The starting design was a 119-residue nanobody (VHH) modelled against a DUF1877 family protein from Burkholderiales. All structures and effects were computed, and none was measured by experiment.

Target sequence: MLTDILVASTEDIPAILSGESANWPILKFKALDNMVLAGLWSALGGTTATEFEGEKHLRAHTQERWVFEFPEDFVRRLSAAQSEAIPGISAVWAKHDEMVHMGAEGPAIEPLVEALTKFAREATSQGKRLFLSMSL

Starting nanobody sequence: QVQLVETGGGLVQPGGSLRLSCAASGFTVGKYTMGWARQVPGKGLEWVSRIFVFDFTVYQDSVKGRFTISRDNAKSTVYLQMNSLKPEDTAVYYCAKSVVSGGRVEWLWGQGTQVTVSS

Predicted structure:
Amino acid sequence: MLTDILVASTEDIPAILSGESANWPILKFKALDNMVLAGLWSALGGTTATEFEGEKHLRAHTQERWVFEFPEDFVRRLSAAQSEAIPGISAVWAKHDEMVHMGAEGPAIEPLVEALTKFAREATSQGKRLFLSMSL
Amino acid sequence: QVQLVETGGGLVQPGGSLRLSCAASGFTVGKYTMGWARQVPGKGLEWVSRIFVFDFTVYQDSVKGRFTISRDNAKSTVYLQMNSLKPEDTAVYYCAKSVVSGGRVEWLWGQGTQVTVSS
């Protein structure tokens, strides 16, 4: 499962869904899906059960691609996270149920958390949103 | 016992391509940061690319758009695809695995493979 995180606007959703290559800032991952990202939301102090799990923030899909929008509070907490908080956030996320079977320890996750905080700041500075695109 | 064995180096003309492979054993490749560093003759060791958990990748500016790091967890192998090679890319290339010790990230290195870009 390919999992891309994009800086885009809501009107871009049809193009994202079509798999169109556009000018969006993009971070490319594998298997970093909404269930795994719900653990990061929890590690940021958010309520775990409902904010990014399931279909609540699923904005559009086909049989092969799903587009989720990050909740605004998730982006705000990522943008606000300071460097000294990253080790603690990473340690908590590493222990989340969806992460623990990977076996990665907090220090190995820290560069990912740092990249996501910077990406959230980029989205905020442009007045844009974060989207997760999951594809087969 | 953890081992990293690089292969795929060689002599190539400018503009050519090579694919380096790092055969890893003794650990689960996907759990660790993996990377490629190079040592240009007469210079220090410099990072070329790293691949983090969930296959998040970063590159030195001089190789962006030309080099691609990847890994295949089922084959326990890390790759560096090198395209549009330049004489400045001539170096010994080392595979690296992260080691977490006392909350710090340290590195385990392979033996290296020579890449020479010359007419």

The binder engaged mainly through CDR2. Its F54 lay in a largely hydrophobic pocket formed by target F29, K30, A31, L32, V36, M99, M102 and L112, and made a backbone-to-backbone hydrogen bond with K30. Binder D55 formed a salt bridge with the same lysine. Binder F52 rested on target P111, and binder F56 on target F29 and A115. From CDR1, K31 touched target G103, and from CDR3, V105 touched target P107. This design was the first reference, and each variant was built on and compared with the reference then current.

## Variant 1

K31→S removed the lysine touching target G103, and V53→W enlarged a valine that grazed target M102, A104, A108, I109 and L112. The pair left the nanobody a far weaker predicted binder. No reliable pose emerged, so crowding by the tryptophan remained only a possible explanation.

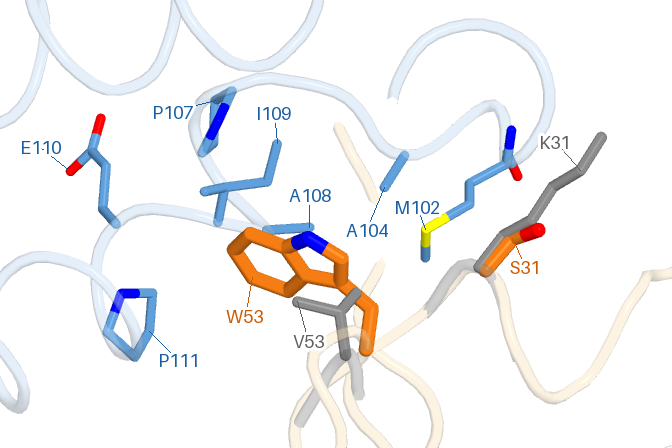
V53→W and K31→S overlaid on the reference pose near target M102, A108 and I109, with old side chains gray, new ones orange and target residues blue. Only one of the repeated predictions is pictured each time, with dashes for its possible hydrogen bonds; the text counts only contacts that most of the models share.

## Variant 2

K31→R and F56→M changed the residues touching target G103 and target F29 and A115, respectively. The prediction was an improvement, and this variant became the reference. R31 kept its contact and hydrogen-bonded to the backbone of target M102. M56 additionally reached target P111 and L112, and binder V53 settled against target A108. The hydrogen bond, the wider nonpolar contact or both may have contributed.

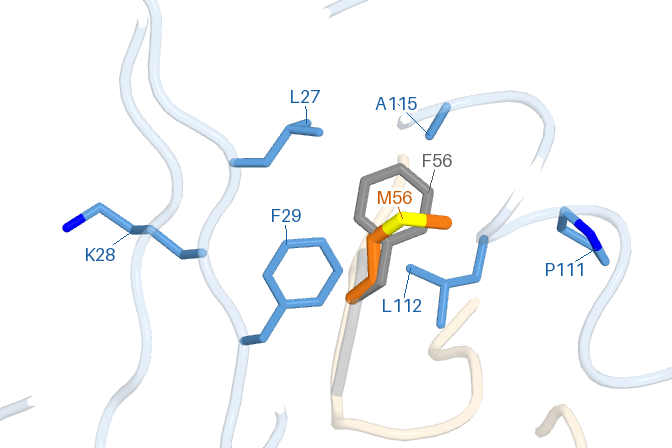
F56→M beside target F29, P111, L112 and A115.

## Variant 3

M56→F replaced the methionine on target F29, P111, L112 and A115, while T57→P altered a residue with no stable contact. Predicted binding went down. F56 met target L27, F29 and A115, P57 grazed target K28, and binder V53 lost target A108. Proline restricts the backbone and may have distorted CDR2, although its effect was not isolated.

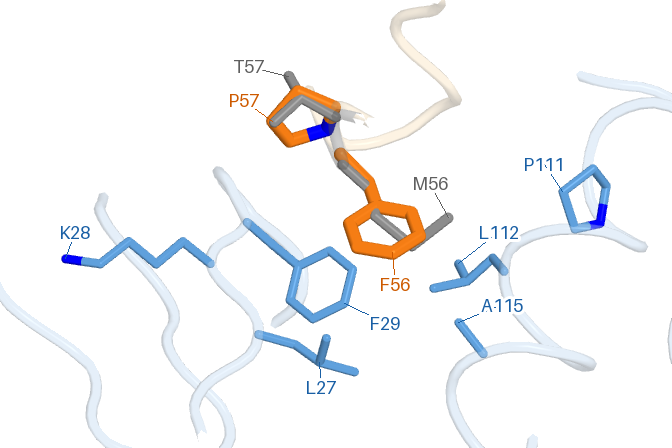
M56→F and T57→P near target L27, K28, F29 and A115.

## Variant 4

F54→M changed the pocket residue, and V105→S changed a valine that had no persistent contact in this reference. The variant was predicted to bind far more weakly. M54 retained the backbone hydrogen bond but lost target F29, A31 and V36, while S105 stayed unengaged. Binder R31 also lost its hydrogen bond. A flexible methionine probably filled the pocket less completely than the ring.

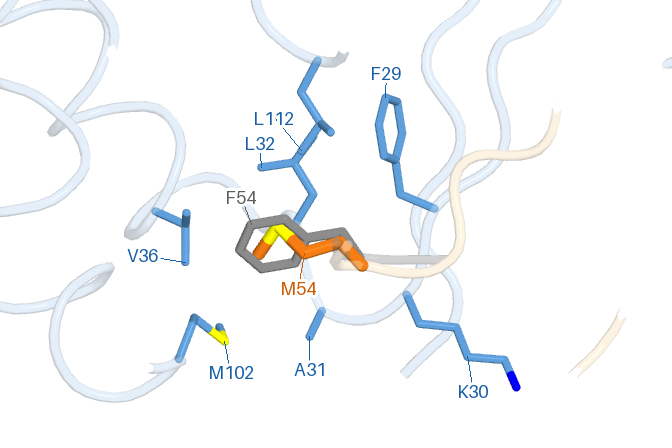
F54→M among target F29, L32, V36, M102 and L112.

## Variant 5

F52→L replaced the ring on target P111, and V53→L lengthened the side chain on target M102 and A108. After these substitutions the computed affinity was higher, and both were carried forward. L52 kept target P111, and L53 lay against target A104. Binder R31 shifted its hydrogen bond to the backbone of target H101, while binder F54 and V100 gained packing with target K30 and E105, respectively. The leucines may have let the loops seat better.

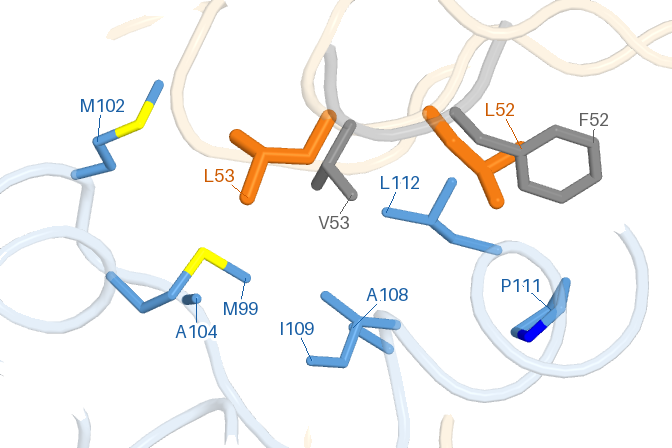
F52→L and V53→L near target M102, A104, A108 and P111.

## Variant 6

L53→Q put an amide at the contact with target A104, and F54→R put a charge at the pocket position. Together they made a much weaker binder in the model, with no dependable pose. The cost of burying arginine among nonpolar side chains was a likely cause.

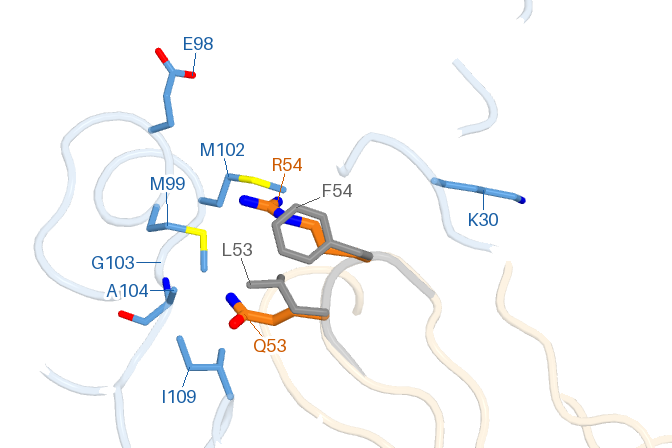
L53→Q and F54→R overlaid on the reference pose near target K30, M99, M102 and A104.

## Variant 7

R31→Y replaced the arginine that bonded to the backbone of target H101 and touched M102. V105→A shortened the valine on target P107 and A108. A large impairment was predicted, and the binder could not be placed with confidence. Tyrosine may have failed to reproduce the arginine's hydrogen bond, and alanine offered less surface for packing.

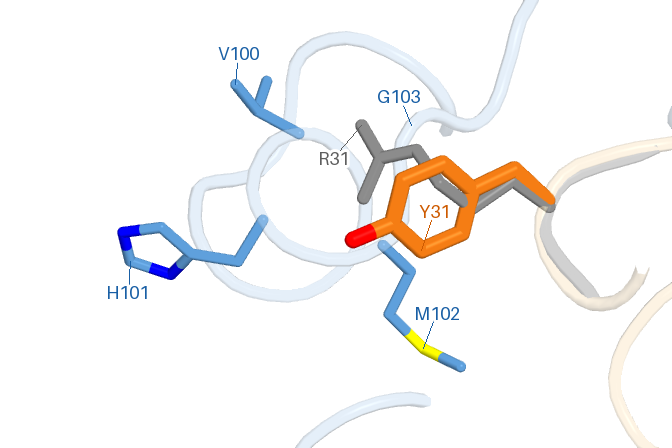
R31→Y overlaid on the reference pose beside target V100, H101, M102 and G103.

## Variant 8

R31→Y, at the contact with target H101 and M102, was combined with D55→Y, at the salt bridge to target K30. Predicted binding fell steeply, and the pose was uncertain. Neutral tyrosine cannot form a salt bridge, but either substitution could have been responsible.

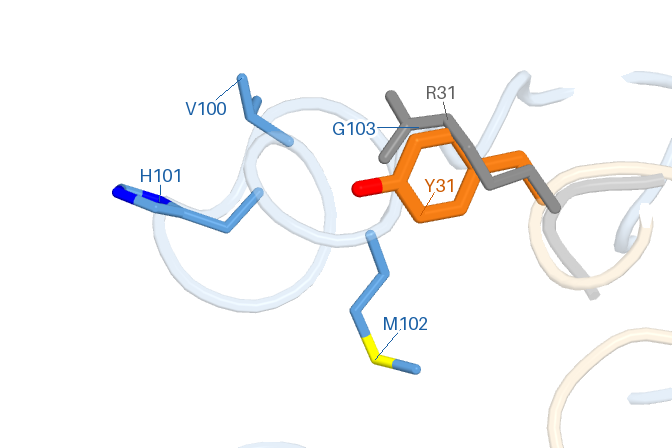
R31→Y beside target V100, H101, M102 and G103.

## Variant 9

D55→Y again replaced the partner of target K30, while V105→T added a hydroxyl at the contact with target P107 and A108. Against the reference, the variant was expected to bind far more weakly, and it gave no trustworthy pose. Because threonine is close to valine in shape, loss of the charge pair seemed the likelier cause.

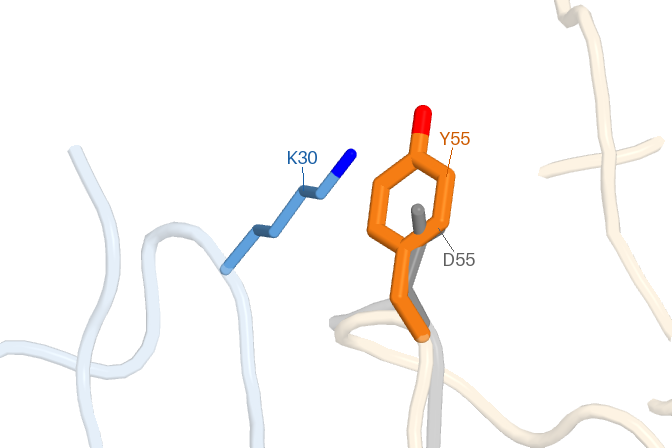
D55→Y beside target K30.

## Variant 10

V100→W and V105→M enlarged two CDR3 valines, the first on target E105 and P107, the second on target P107 and A108. Afterward the modelled affinity was much lower. W100 reached no new partners, M105 kept only target A108, and binder R31 lost its hydrogen bond to target H101. The added bulk may have disturbed how the neighboring loops sat.

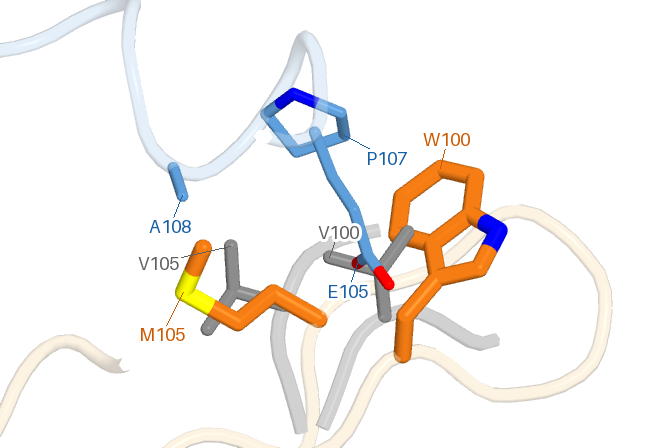
V100→W and V105→M against target E105, P107 and A108.

## Variant 11

L53→F placed a ring at the contact with target A104, and M56→W placed another at the contact with target F29, L112 and A115. This left a weaker predicted binder. F53 touched target M102, G103, A104 and I109, and W56 added target P111, while binder V105 lost target A108. The mostly broader contacts did not explain the decline.

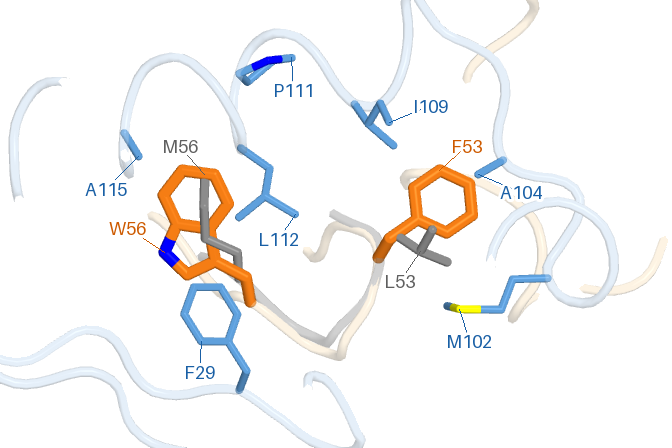
L53→F and M56→W among target F29, M102, A104, P111 and L112.

## Variant 12

F54→W enlarged the ring in the pocket, and R104→K changed a residue that only brushed target P107. The calculation indicated a severe impairment and yielded no reliable pose. Since lysine preserved the charge at a marginal contact, a tryptophan too large for the pocket was the more plausible explanation.

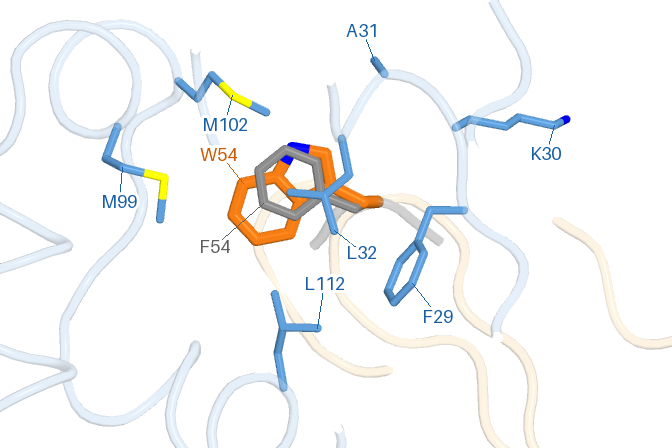
F54→W among target F29, L32, M99, M102 and L112.

## Variant 13

M56→F restored the original ring where methionine touched target F29, L112 and A115, and V58→I extended a residue with no stable contact. Predicted binding went up, and the variant became the reference. F56 kept the same partners, and I58 grazed target P111. Binder L52 gained target L112 and binder L53 gained target M102, although binder V105 lost target A108. Closer CDR2 packing may explain the gain. The contrast with variant 3 suggested that the proline or the earlier residues at 52 and 53 had mattered there.

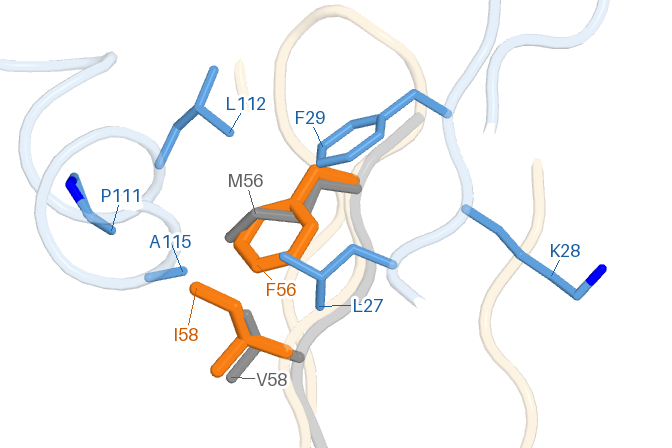
M56→F and V58→I near target F29, P111, L112 and A115.

## Variant 14

F56→Y added a hydroxyl to the ring on target F29, L112 and A115, and V105→P replaced the valine on target P107. The variant bound far more weakly than the reference in the prediction. Y56 kept the same partners, whereas P105 made no lasting contact. A hydroxyl in nonpolar surroundings or a constrained CDR3 could each have been costly.

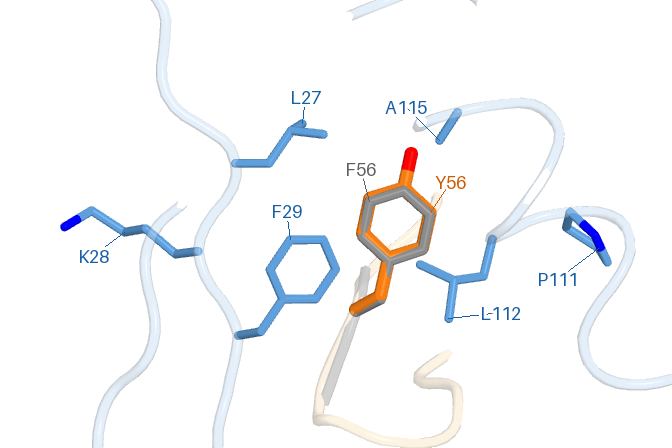
F56→Y beside target F29, L112 and A115.

## Variant 15

L52→D introduced a charge at the contact with target P111 and L112, and S101→I changed an unengaged CDR3 residue. With both in place, the computed affinity was far lower. D52 only skimmed target L112, I101 found no steady partner, and binder L53 lost target M102. A carboxylate probably suited this hydrophobic helix face poorly.

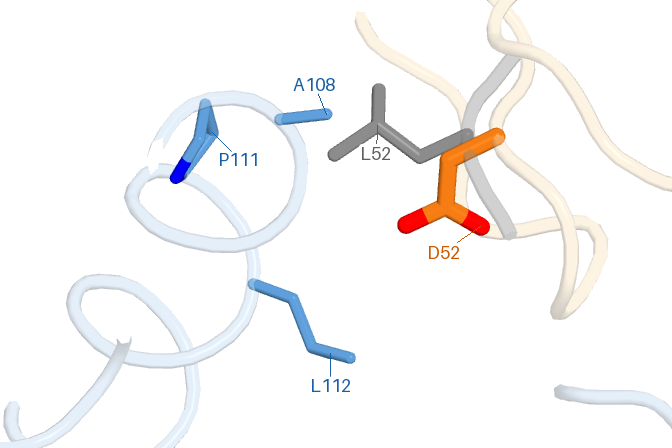
L52→D near target A108, P111 and L112.

## Variant 16

L53→Y replaced the leucine on target M102 and A104, and F54→L made the pocket residue aliphatic. The result was a much weaker predicted binder. Y53 hydrogen-bonded to the backbone of target G103 and reached A108 and I109, but L54 lost target V36, M99 and L112. Incomplete filling of the pocket may have outweighed any benefit from the new bond.

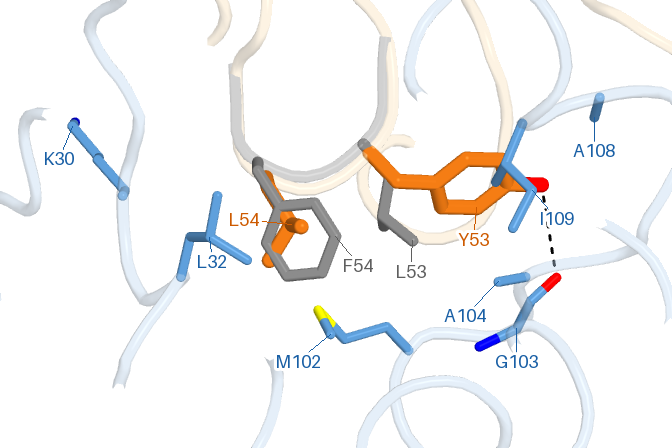
L53→Y and F54→L among target L32, M102, G103, A104 and I109.

## Variant 17

D55→R reversed the charge paired with target K30, and V100→M lengthened the residue on target E105 and P107. The model pointed to a large impairment. R55 lay close to the positively charged target K30, while M100 kept the valine's partners. Repulsion in place of a salt bridge was the likely cause.

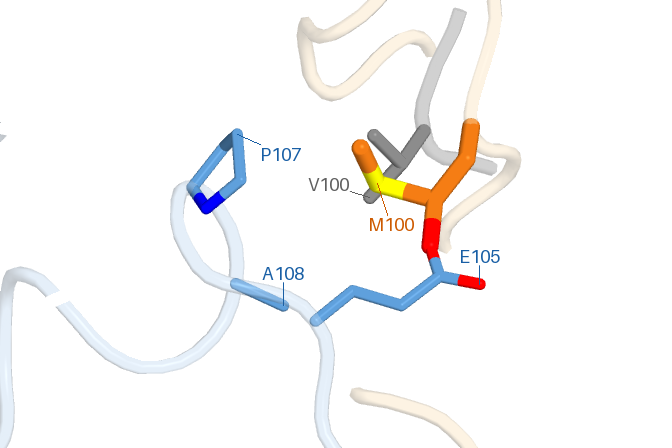
V100→M beside target E105, P107 and A108.

## Variant 18

F54→V shrank the pocket residue, and R104→Y replaced the arginine that brushed target P107. Predicted binding dropped sharply, and the pose shifted. V54 kept the backbone hydrogen bond but packed against only target F29, L32 and M102, while Y104 remained marginal. Valine was probably too short to anchor the loop.

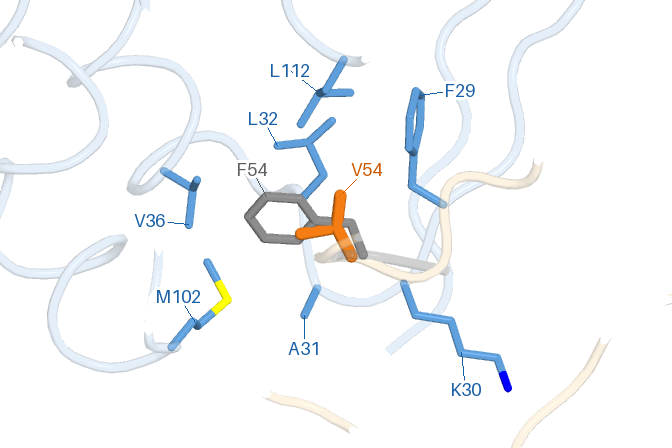
F54→V among target F29, L32, V36, M102 and L112.

## Final design and target preferences

Variant 13 was the best design overall and was predicted to bind far better than the start, with a confidently modelled interface. It carried K31→R, F52→L, V53→L and V58→I, with position 56 back at phenylalanine.

Final sequence: QVQLVETGGGLVQPGGSLRLSCAASGFTVGRYTMGWARQVPGKGLEWVSRILLFDFTIYQDSVKGRFTISRDNAKSTVYLQMNSLKPEDTAVYYCAKSVVSGGRVEWLWGQGTQVTVSS

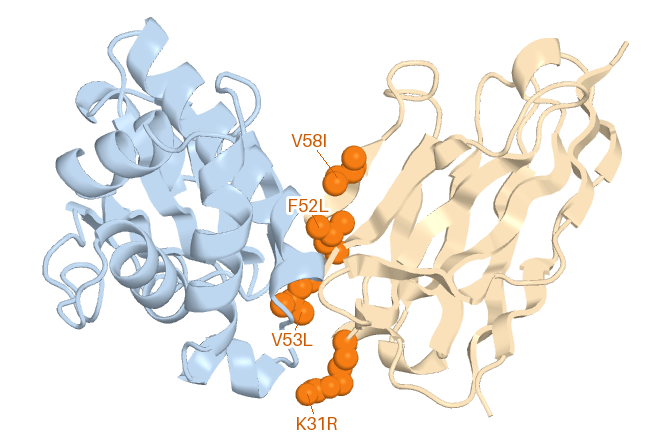
The final complex, with the target pale blue, the binder pale orange and side chains that differ from the start as orange spheres.

The predictions favored a hydrophobic CDR2 anchored by F54 in the target pocket, with an acidic D55 beside it to pair with target K30. Around this core they favored leucines at binder 52 and 53, a nonpolar phenylalanine or methionine at 56, and isoleucine at 58. At the edges they favored arginine at binder 31 and compact valines at 100 and 105 against target P107.

Every variant that replaced binder F54 or D55 fared far worse in the predictions. Also disfavored were variants with aspartate at binder 52, aromatic residues at 53, tyrosine or tryptophan at 56, serine or tyrosine at 31, proline at 57, or replacements for either of those CDR3 valines. Because substitutions were always made in pairs, these preferences for individual positions remained inferences.